Nanobody designs against a Gemmataceae RelE/ParE family toxin

The target is a type II toxin-antitoxin system RelE/ParE family toxin from Gemmataceae: MTHRFLPQARAEFDRAVDWYDAQQPPMGDDFINEVYATVQRMVGGPQAFPRANRPPAGREVCVAKVHRFEYLVYYEVTATELLILCVTHGKRGRHPWRQRLP

The starting nanobody, numbered sequentially along its chain, is: QVQLVESGGGLVQPGRSLRLSCAASGYSISRRSMAWYRQAPGKQRELVASIGSFGDLDYADSVKGRFTISRDNGKNTVYLQMNSLKPEDTAVYYCNVIYSSYWGQGTQVTVSS

The predicted pose of the binder on its target:
């Protein structure tokens, strides 16, 4: 199964990498590695992750936790790919995946 | 210390090709989102191409089909292959780790008869 980041999710990921590099330079690499590992688990077992709360009718969105960093990756499995909708810190008040569903 | 060094610019005739390189030192770019920007005199810097952490590519409309961004992790280097060059491509080209303060000093590309 292939995966794809929505542009907004790519931007969220890239900003987080920059933020962790600014804190302690090896942390950006660590964050990338943990997100990569999370995406590989998602691709390898896309139905094994918890469902996101209150999806729009007929939609199924899952959420995976990134180890160590308290980040969440929201995704939807389509007929052809695993689509990553949102990469956001778990303690943020908004997780904007609903606005991004096709 | 992080350093990005662009090279491969020059003066070429329209329709010719150039390959730009951005060599990184003190920083691994293997999974970083990297971009090429360009700035012509008196104009704002504009995004030309990017390559994301997972290999996703993006191009400005004005260069689609002519330019290709790529990465060689073994050389810690990002490339911009520029084919079918036009006078409008004349600019200083910069590489950047996206959203960071890490920029190269730039390499001049001049496309002229």
């Amino acid at each position: 199964m292939t995966h794809r980041f929505l542009p907004q999710a790519r931007a969220e990921f890239d900003r987080a990498v920059d933020w962790y590099d600014a804190q302690q330079p090896p942390m950006g690499d660590d964050f990338i590695n943990e997100v990569y590992a999370t995406v590989q688990r998602m691709v390898g077992g896309p139905q094994a992750f918890p469902r996101a709360n209150r999806p729009p009718a007929g939609r199924e969105v899952c959420v995976a936790k990134v180890h160590r960093f308290e980040y969440l990756v929201y995704y939807e499995v389509t007929a052809t790919e695993l689509l990553i909708l949102c990469v956001t810190h778990g303690k943020r008040g908004r997780h904007p995946w609903r606005q991004r569903l096709p | 210390q992080v350093q990005l060094v662009e090279s491969g610019g020059g003066l070429v005739q329209p329709g010719r090709s150039l390959r730009l390189s951005c060599a990184a030192s003190g920083y691994s770019i293997s999974r970083r989102s990297m971009a090429w920007y360009r700035q012509a005199p008196g104009k704002q810097r504009e995004l030309v191409a990017s390559i994301g952490s997972f290999g996703d590519l993006d191009y400005a409309d004005s260069v689609k089909g002519r330019f290709t961004i790529s990465r060689d992790n073994g050389k810690n280097t990002v490339y911009l292959q520029m084919n079918s060059l036009k006078p409008e491509d004349t600019a200083v080209y910069y590489c950047n780790v996206i959203y960071s303060s890490y920029w190269g000093q730039g390499t001049q590309v001049t496309v002229s008869s």

Every structure and every change in binding here is computed, not measured.

Does the R32S, D56E variant lose affinity for the target?

Prediction: Yes, a great deal, so the starting nanobody remains the running best. Binder R32, in CDR1, lies against target I32 and forms a salt bridge with D29, while D56 in CDR2 has no steady contact. The variant cannot be placed reliably. Serine lacks arginine's reach and charge, a plausible cause, though the swaps are not tested separately.

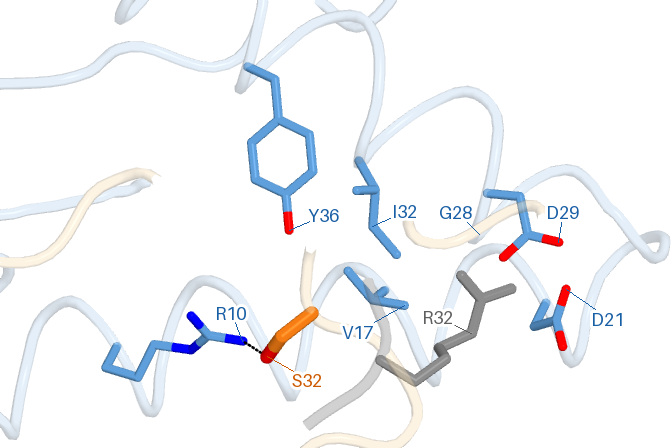
R32S near target D29 and I32, with the old side chain gray, the new one orange and target residues blue. These views use one predicted model apiece and draw its polar contacts as dashes; the text counts only contacts that most of the models share.

Is the R32D, D58N variant predicted to be the better binder?

Prediction: No, far worse, and its placement is uncertain. Aspartate at binder position 32 would replace the salt bridge to target D29 with a pairing of like charges. Binder D58, in CDR2, has no steady contact to lose, but its swap may still contribute.

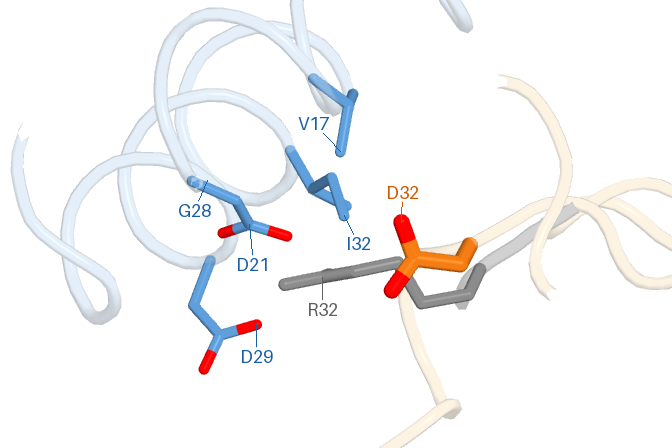
R32D laid onto the earlier pose, near target D21, D29 and I32.

Should I expect S33Q with S50D to leave binding intact, or change it?

Prediction: Change it, much for the worse. Neither binder serine, S33 in CDR1 or S50 in CDR2, holds a steady contact, and the variant finds no dependable binding position. The contacts leave this loss unexplained.

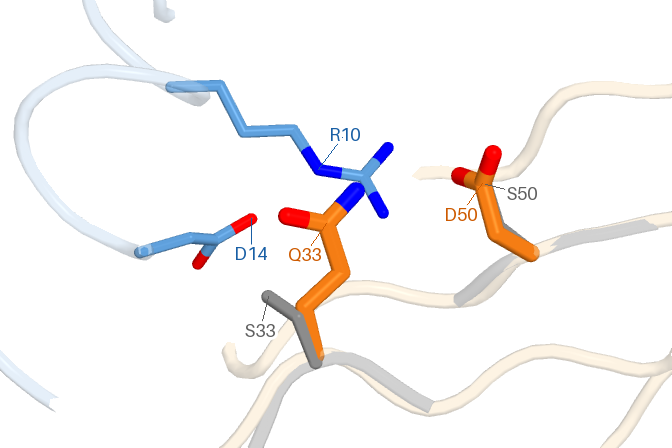
S33Q and S50D laid onto the earlier pose, near target R10 and D14.

Does G52M with Y99L weaken or strengthen binding?

Prediction: It weakens it greatly, with no trustworthy model of the complex. Binder G52 in CDR2 and Y99 in CDR3 both lack steady contacts. Filling the space a glycine leaves, or removing an aromatic ring, could matter, but that is conjecture.

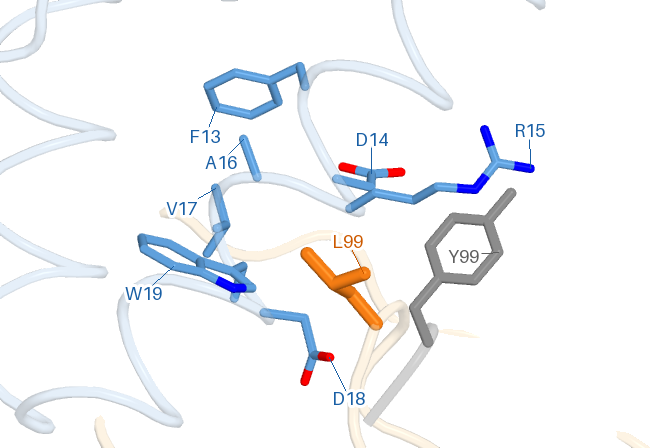
Y99L laid onto the earlier pose, near target D14, R15 and D18.

Does the R31S, I98M variant lose affinity?

Prediction: Yes, affinity is lost. Binder R31 in CDR1 only grazes target N33, and I98 in CDR3 has no steady partner. The variant's pose is uncertain, and so faint an original contact explains little.

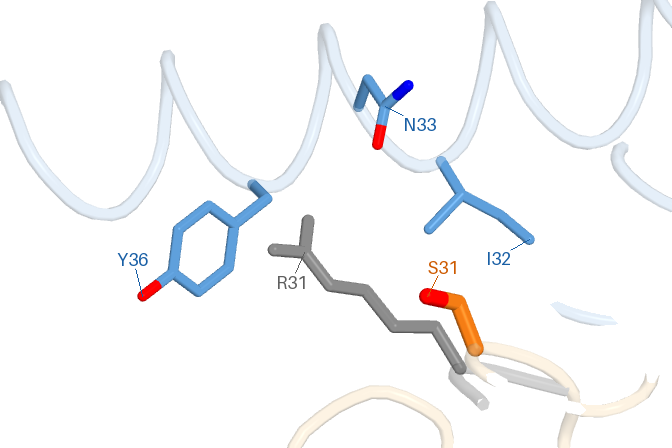
R31S near target I32, N33 and Y36.

Is the R31K, Y99F variant the better binder here?

Prediction: Yes, better, and it becomes the running best. Binder K31 rests against target I32, where arginine only brushed N33. F99 lies along target A11, D14, R15 and D18 on a helix, where tyrosine made no steady contact. Elsewhere, binder F54 gains contact with target V39. Dropping the hydroxyl may let the ring settle against the helix, but the swaps share the credit.

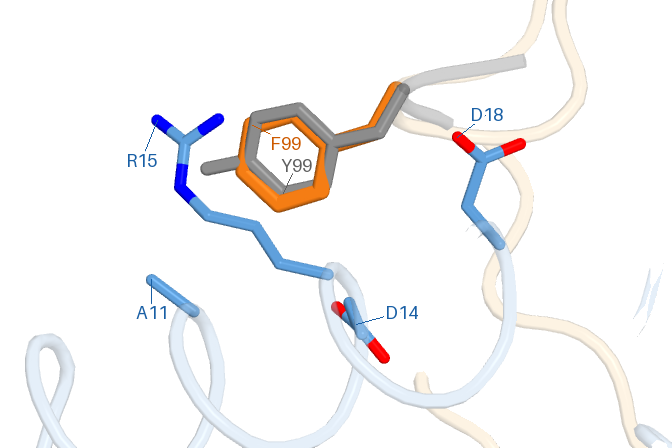
Y99F beside target A11, D14, R15 and D18.

Should I expect S53I with D58W to leave binding intact, or change it?

Prediction: Change it, sharply for the worse. In the running best, binder S53 in CDR2 sits against target F13, and D58 lightly touches target R10. The variant has no reliable pose. Both replacements are bulky and may crowd the interface, and tryptophan also removes a negative charge near the arginine.

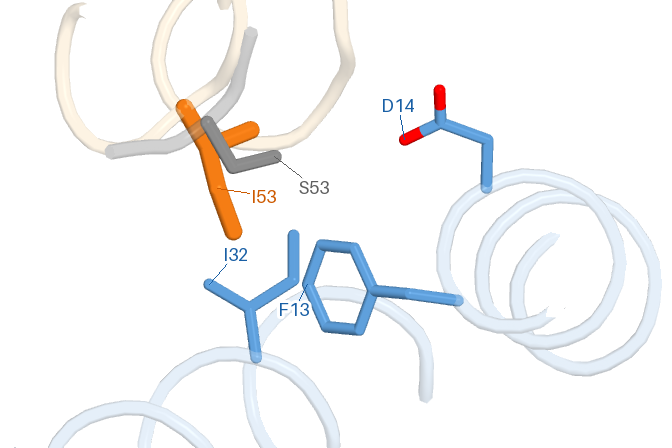
S53I laid onto the earlier pose, near target F13, D14 and I32.

Does S30R with D56E weaken or strengthen binding?

Prediction: It weakens it greatly. Binder S30 in CDR1 has no steady partner, while D56 now lies against target R10 in a salt bridge. Glutamate keeps the charge with a longer reach, yet the variant cannot be positioned with confidence. The contacts do not show which swap is responsible.

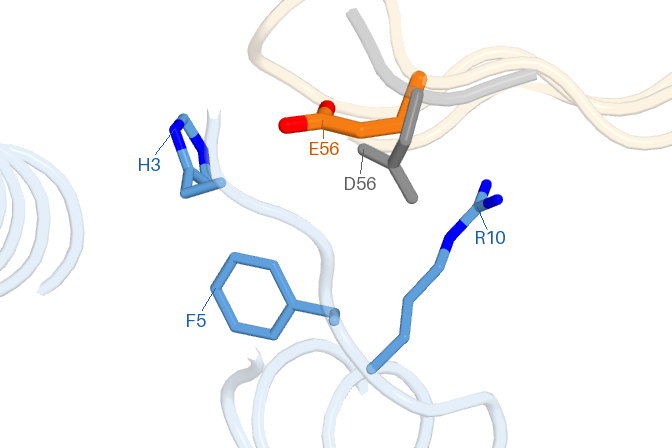
D56E laid onto the earlier pose, near target H3, F5 and R10.

Does the G52R, I98T variant lose affinity?

Prediction: Yes, heavily, and no dependable pose emerges. Binder G52 skims target R10, and I98 skims R10 and D14. Arginine would bring bulk and a like charge beside target R10, a possible penalty, while threonine makes position 98 more polar.

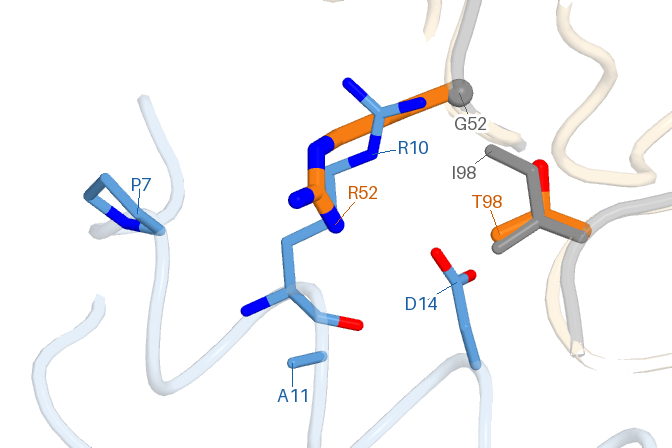
G52R and I98T laid onto the earlier pose, near target R10, A11 and D14.

Is the S50L, S53N variant the better binder?

Prediction: No, far worse, with its placement unresolved. Binder S50 hydrogen-bonds to target R10, which a leucine side chain cannot do. Asparagine may also fit poorly where the smaller binder S53 meets target F13.

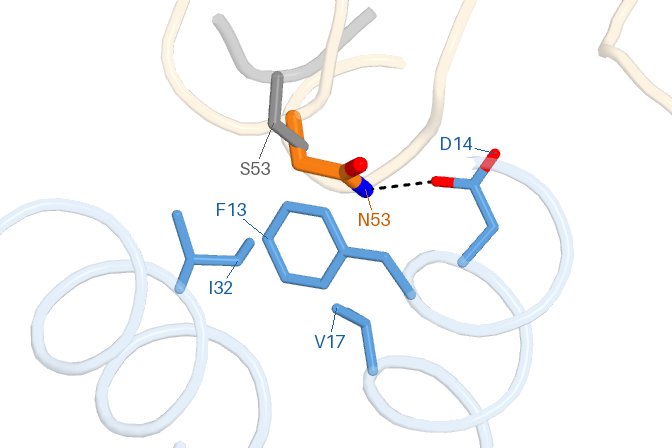
S53N near target F13, D14, V17 and I32.

Should I expect I98V with S100N to leave binding intact, or change it?

Prediction: Change it, for the better, making this design the running best. In CDR3, binder N100 hydrogen-bonds to target D18, which serine only grazed. V98 keeps a light touch on target D14 and loses isoleucine's faint contact with R10. The amide's extra reach plausibly helps, though neither swap is tested alone.

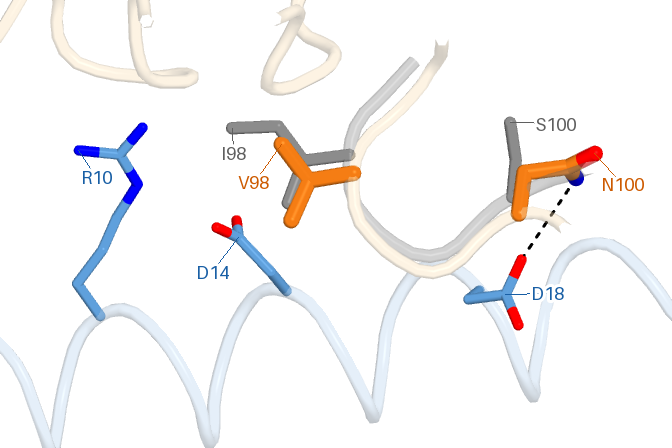
I98V and S100N near target R10, D14 and D18.

Does S33T with S53P weaken or strengthen binding?

Prediction: It weakens it, and the nanobody adopts a different pose. Before, binder S33 hydrogen-bonds to target D14 and S53 meets target F13. After, T33 hydrogen-bonds to target N33, including through backbone, and leans on Y36, while P53 also meets target N33. These new contacts apparently do not make up for the old arrangement.

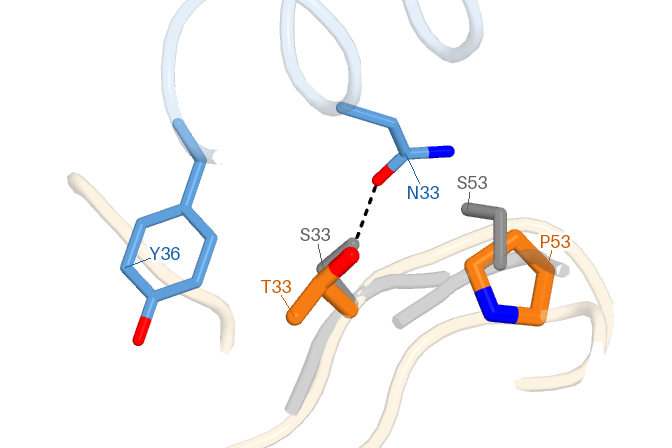
S33T and S53P near target N33 and Y36, with the old binder laid onto the new pose.

Does the K31R, F99Y variant lose affinity?

Prediction: Yes, a great deal. These swaps restore the starting residues. Binder R31 keeps lysine's hydrogen bond to target N33 but loses its contact with I32, and binder Y27 loses a hydrogen bond to target D21. Y99 touches target A11, D14 and R15 just as phenylalanine does. The result supports K31 and F99 as a pair, although the contact changes look modest for so large a loss.

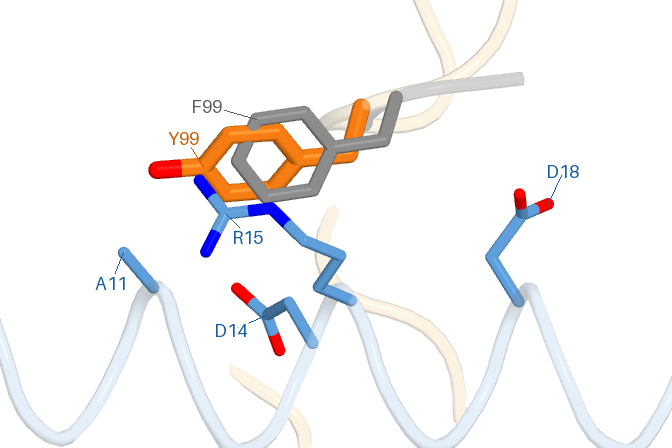
F99Y beside target A11, D14, R15 and D18.

Is the R32K, S33W variant the better binder?

Prediction: No, far worse, and it cannot be placed reliably. In the running best, binder R32 lies against target V17 and I32 and forms salt bridges with D21 and D29. Lysine keeps the charge but may not span those acids as arginine's broad tip does. Tryptophan may be too large where binder S33 hydrogen-bonds to target D14.

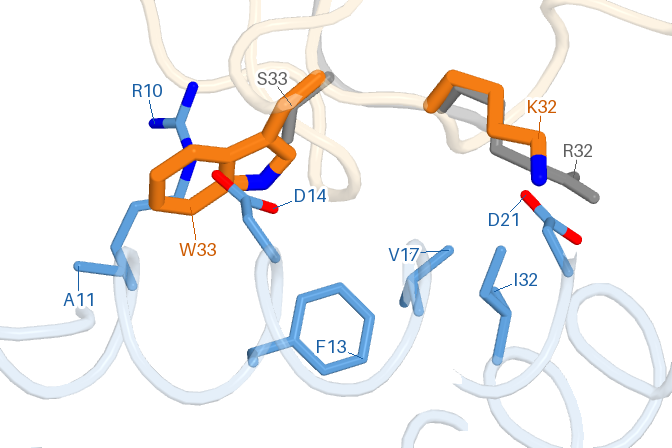
R32K and S33W laid onto the earlier pose, near target D14, V17, D21 and I32.

Should I expect S50Y with D56E to leave binding intact, or change it?

Prediction: Change it, for the better, and both swaps join the running best. Binder Y50 lies against target R10 and hydrogen-bonds to D14, where serine by now only brushed R10. E56 gives up aspartate's salt bridge and merely grazes target F5 and R10, but binder D58 takes over the bridge to R10. Tyrosine's ring and hydroxyl seem suited to this arginine and acid, though its effect is not isolated. D56E also appears in earlier losing designs, so its own value is unclear.

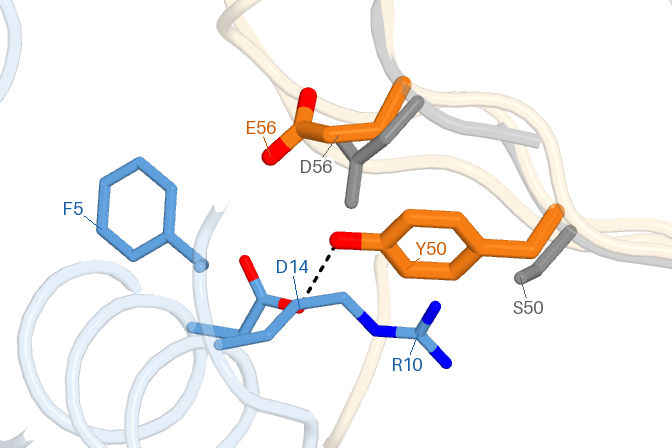
S50Y and D56E near target F5, R10 and D14.

Does S33G with F99L weaken or strengthen binding?

Prediction: It weakens it greatly, leaving no trustworthy pose. Glycine removes the hydroxyl with which binder S33 can bond to target D14. Leucine replaces the flat ring of binder F99 along target A11, D14, R15 and D18. Either loss could matter.

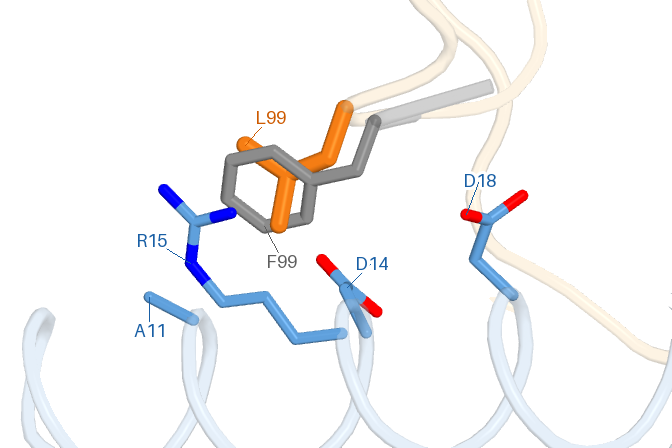
F99L laid onto the earlier pose, near target A11, D14, R15 and D18.

Does the R32T, F54N variant lose affinity?

Prediction: Yes, severely, and its position is uncertain. Threonine cannot reproduce binder R32's salt bridges to target D21 and D29. Binder F54, in CDR2, nestles among target F5, F13, V35, Y36 and V39, a hydrophobic patch that a small, polar asparagine would probably fill poorly.

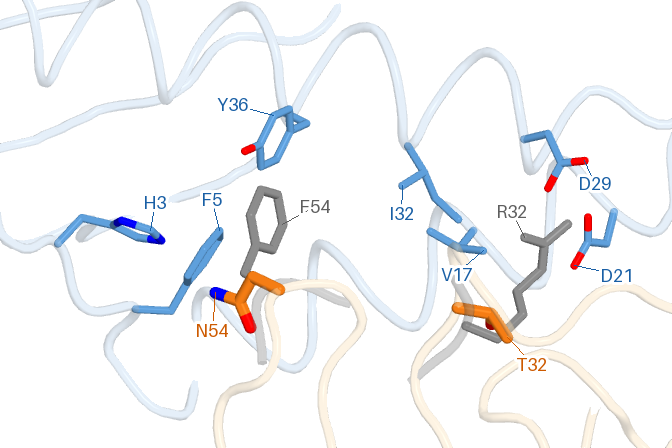
R32T and F54N laid onto the earlier pose, near target F5, D21, D29 and Y36.

Is the S53V, F99I variant the better binder?

Prediction: No, far worse, again without a reliable pose. Valine adds a branch where binder S53 meets target F13, and isoleucine removes F99's ring from the target helix. Being hydrophobic seems insufficient at one or both positions.

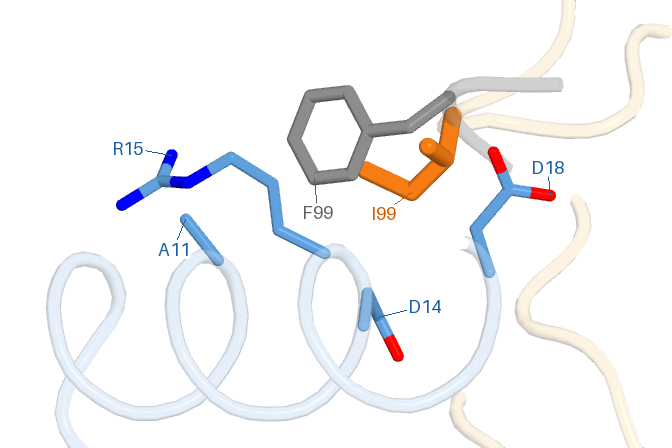
F99I near target A11, D14, R15 and D18.

The best design overall carries R31K, S50Y, D56E, I98V, Y99F and S100N. It is predicted to bind far better than the start, with a confidently modelled interface: QVQLVESGGGLVQPGRSLRLSCAASGYSISKRSMAWYRQAPGKQRELVAYIGSFGELDYADSVKGRFTISRDNGKNTVYLQMNSLKPEDTAVYYCNVVFNSYWGQGTQVTVSS

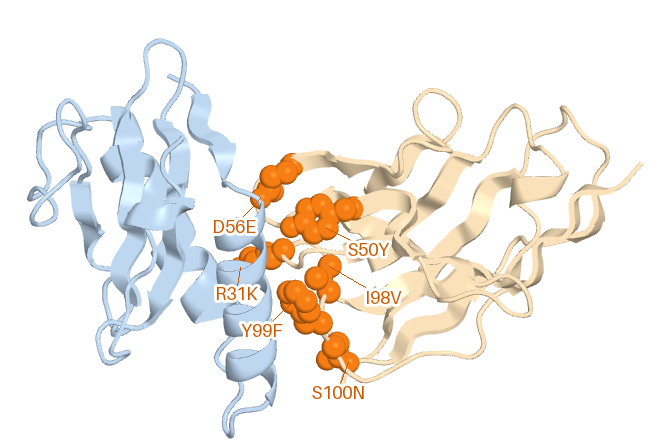
The final complex, with the target pale blue, the binder pale orange and side chains that differ from the start as orange spheres.

The predictions favor a binder that answers the acids on this target's helices and covers the neighboring hydrophobic patch. In CDR1, that means R32 bridging target D21 and D29, Y27 bonding to D21, K31 meeting target I32 and N33, and a small S33 bonding to D14. In CDR2, they favor aromatic F54 in the patch, small S53 against target F13, Y50 spanning target R10 and D14, and acidic D58 paired with R10. In CDR3, they favor compact V98 by target D14, the F99 ring along the helix and the N100 amide bonding to target D18.

They disfavor replacing binder R32, enlarging G52, S33 or S53, and trading F54 for a polar residue or F99 for an aliphatic one. Because every design changes a pair of residues, these preferences at single positions remain inferences.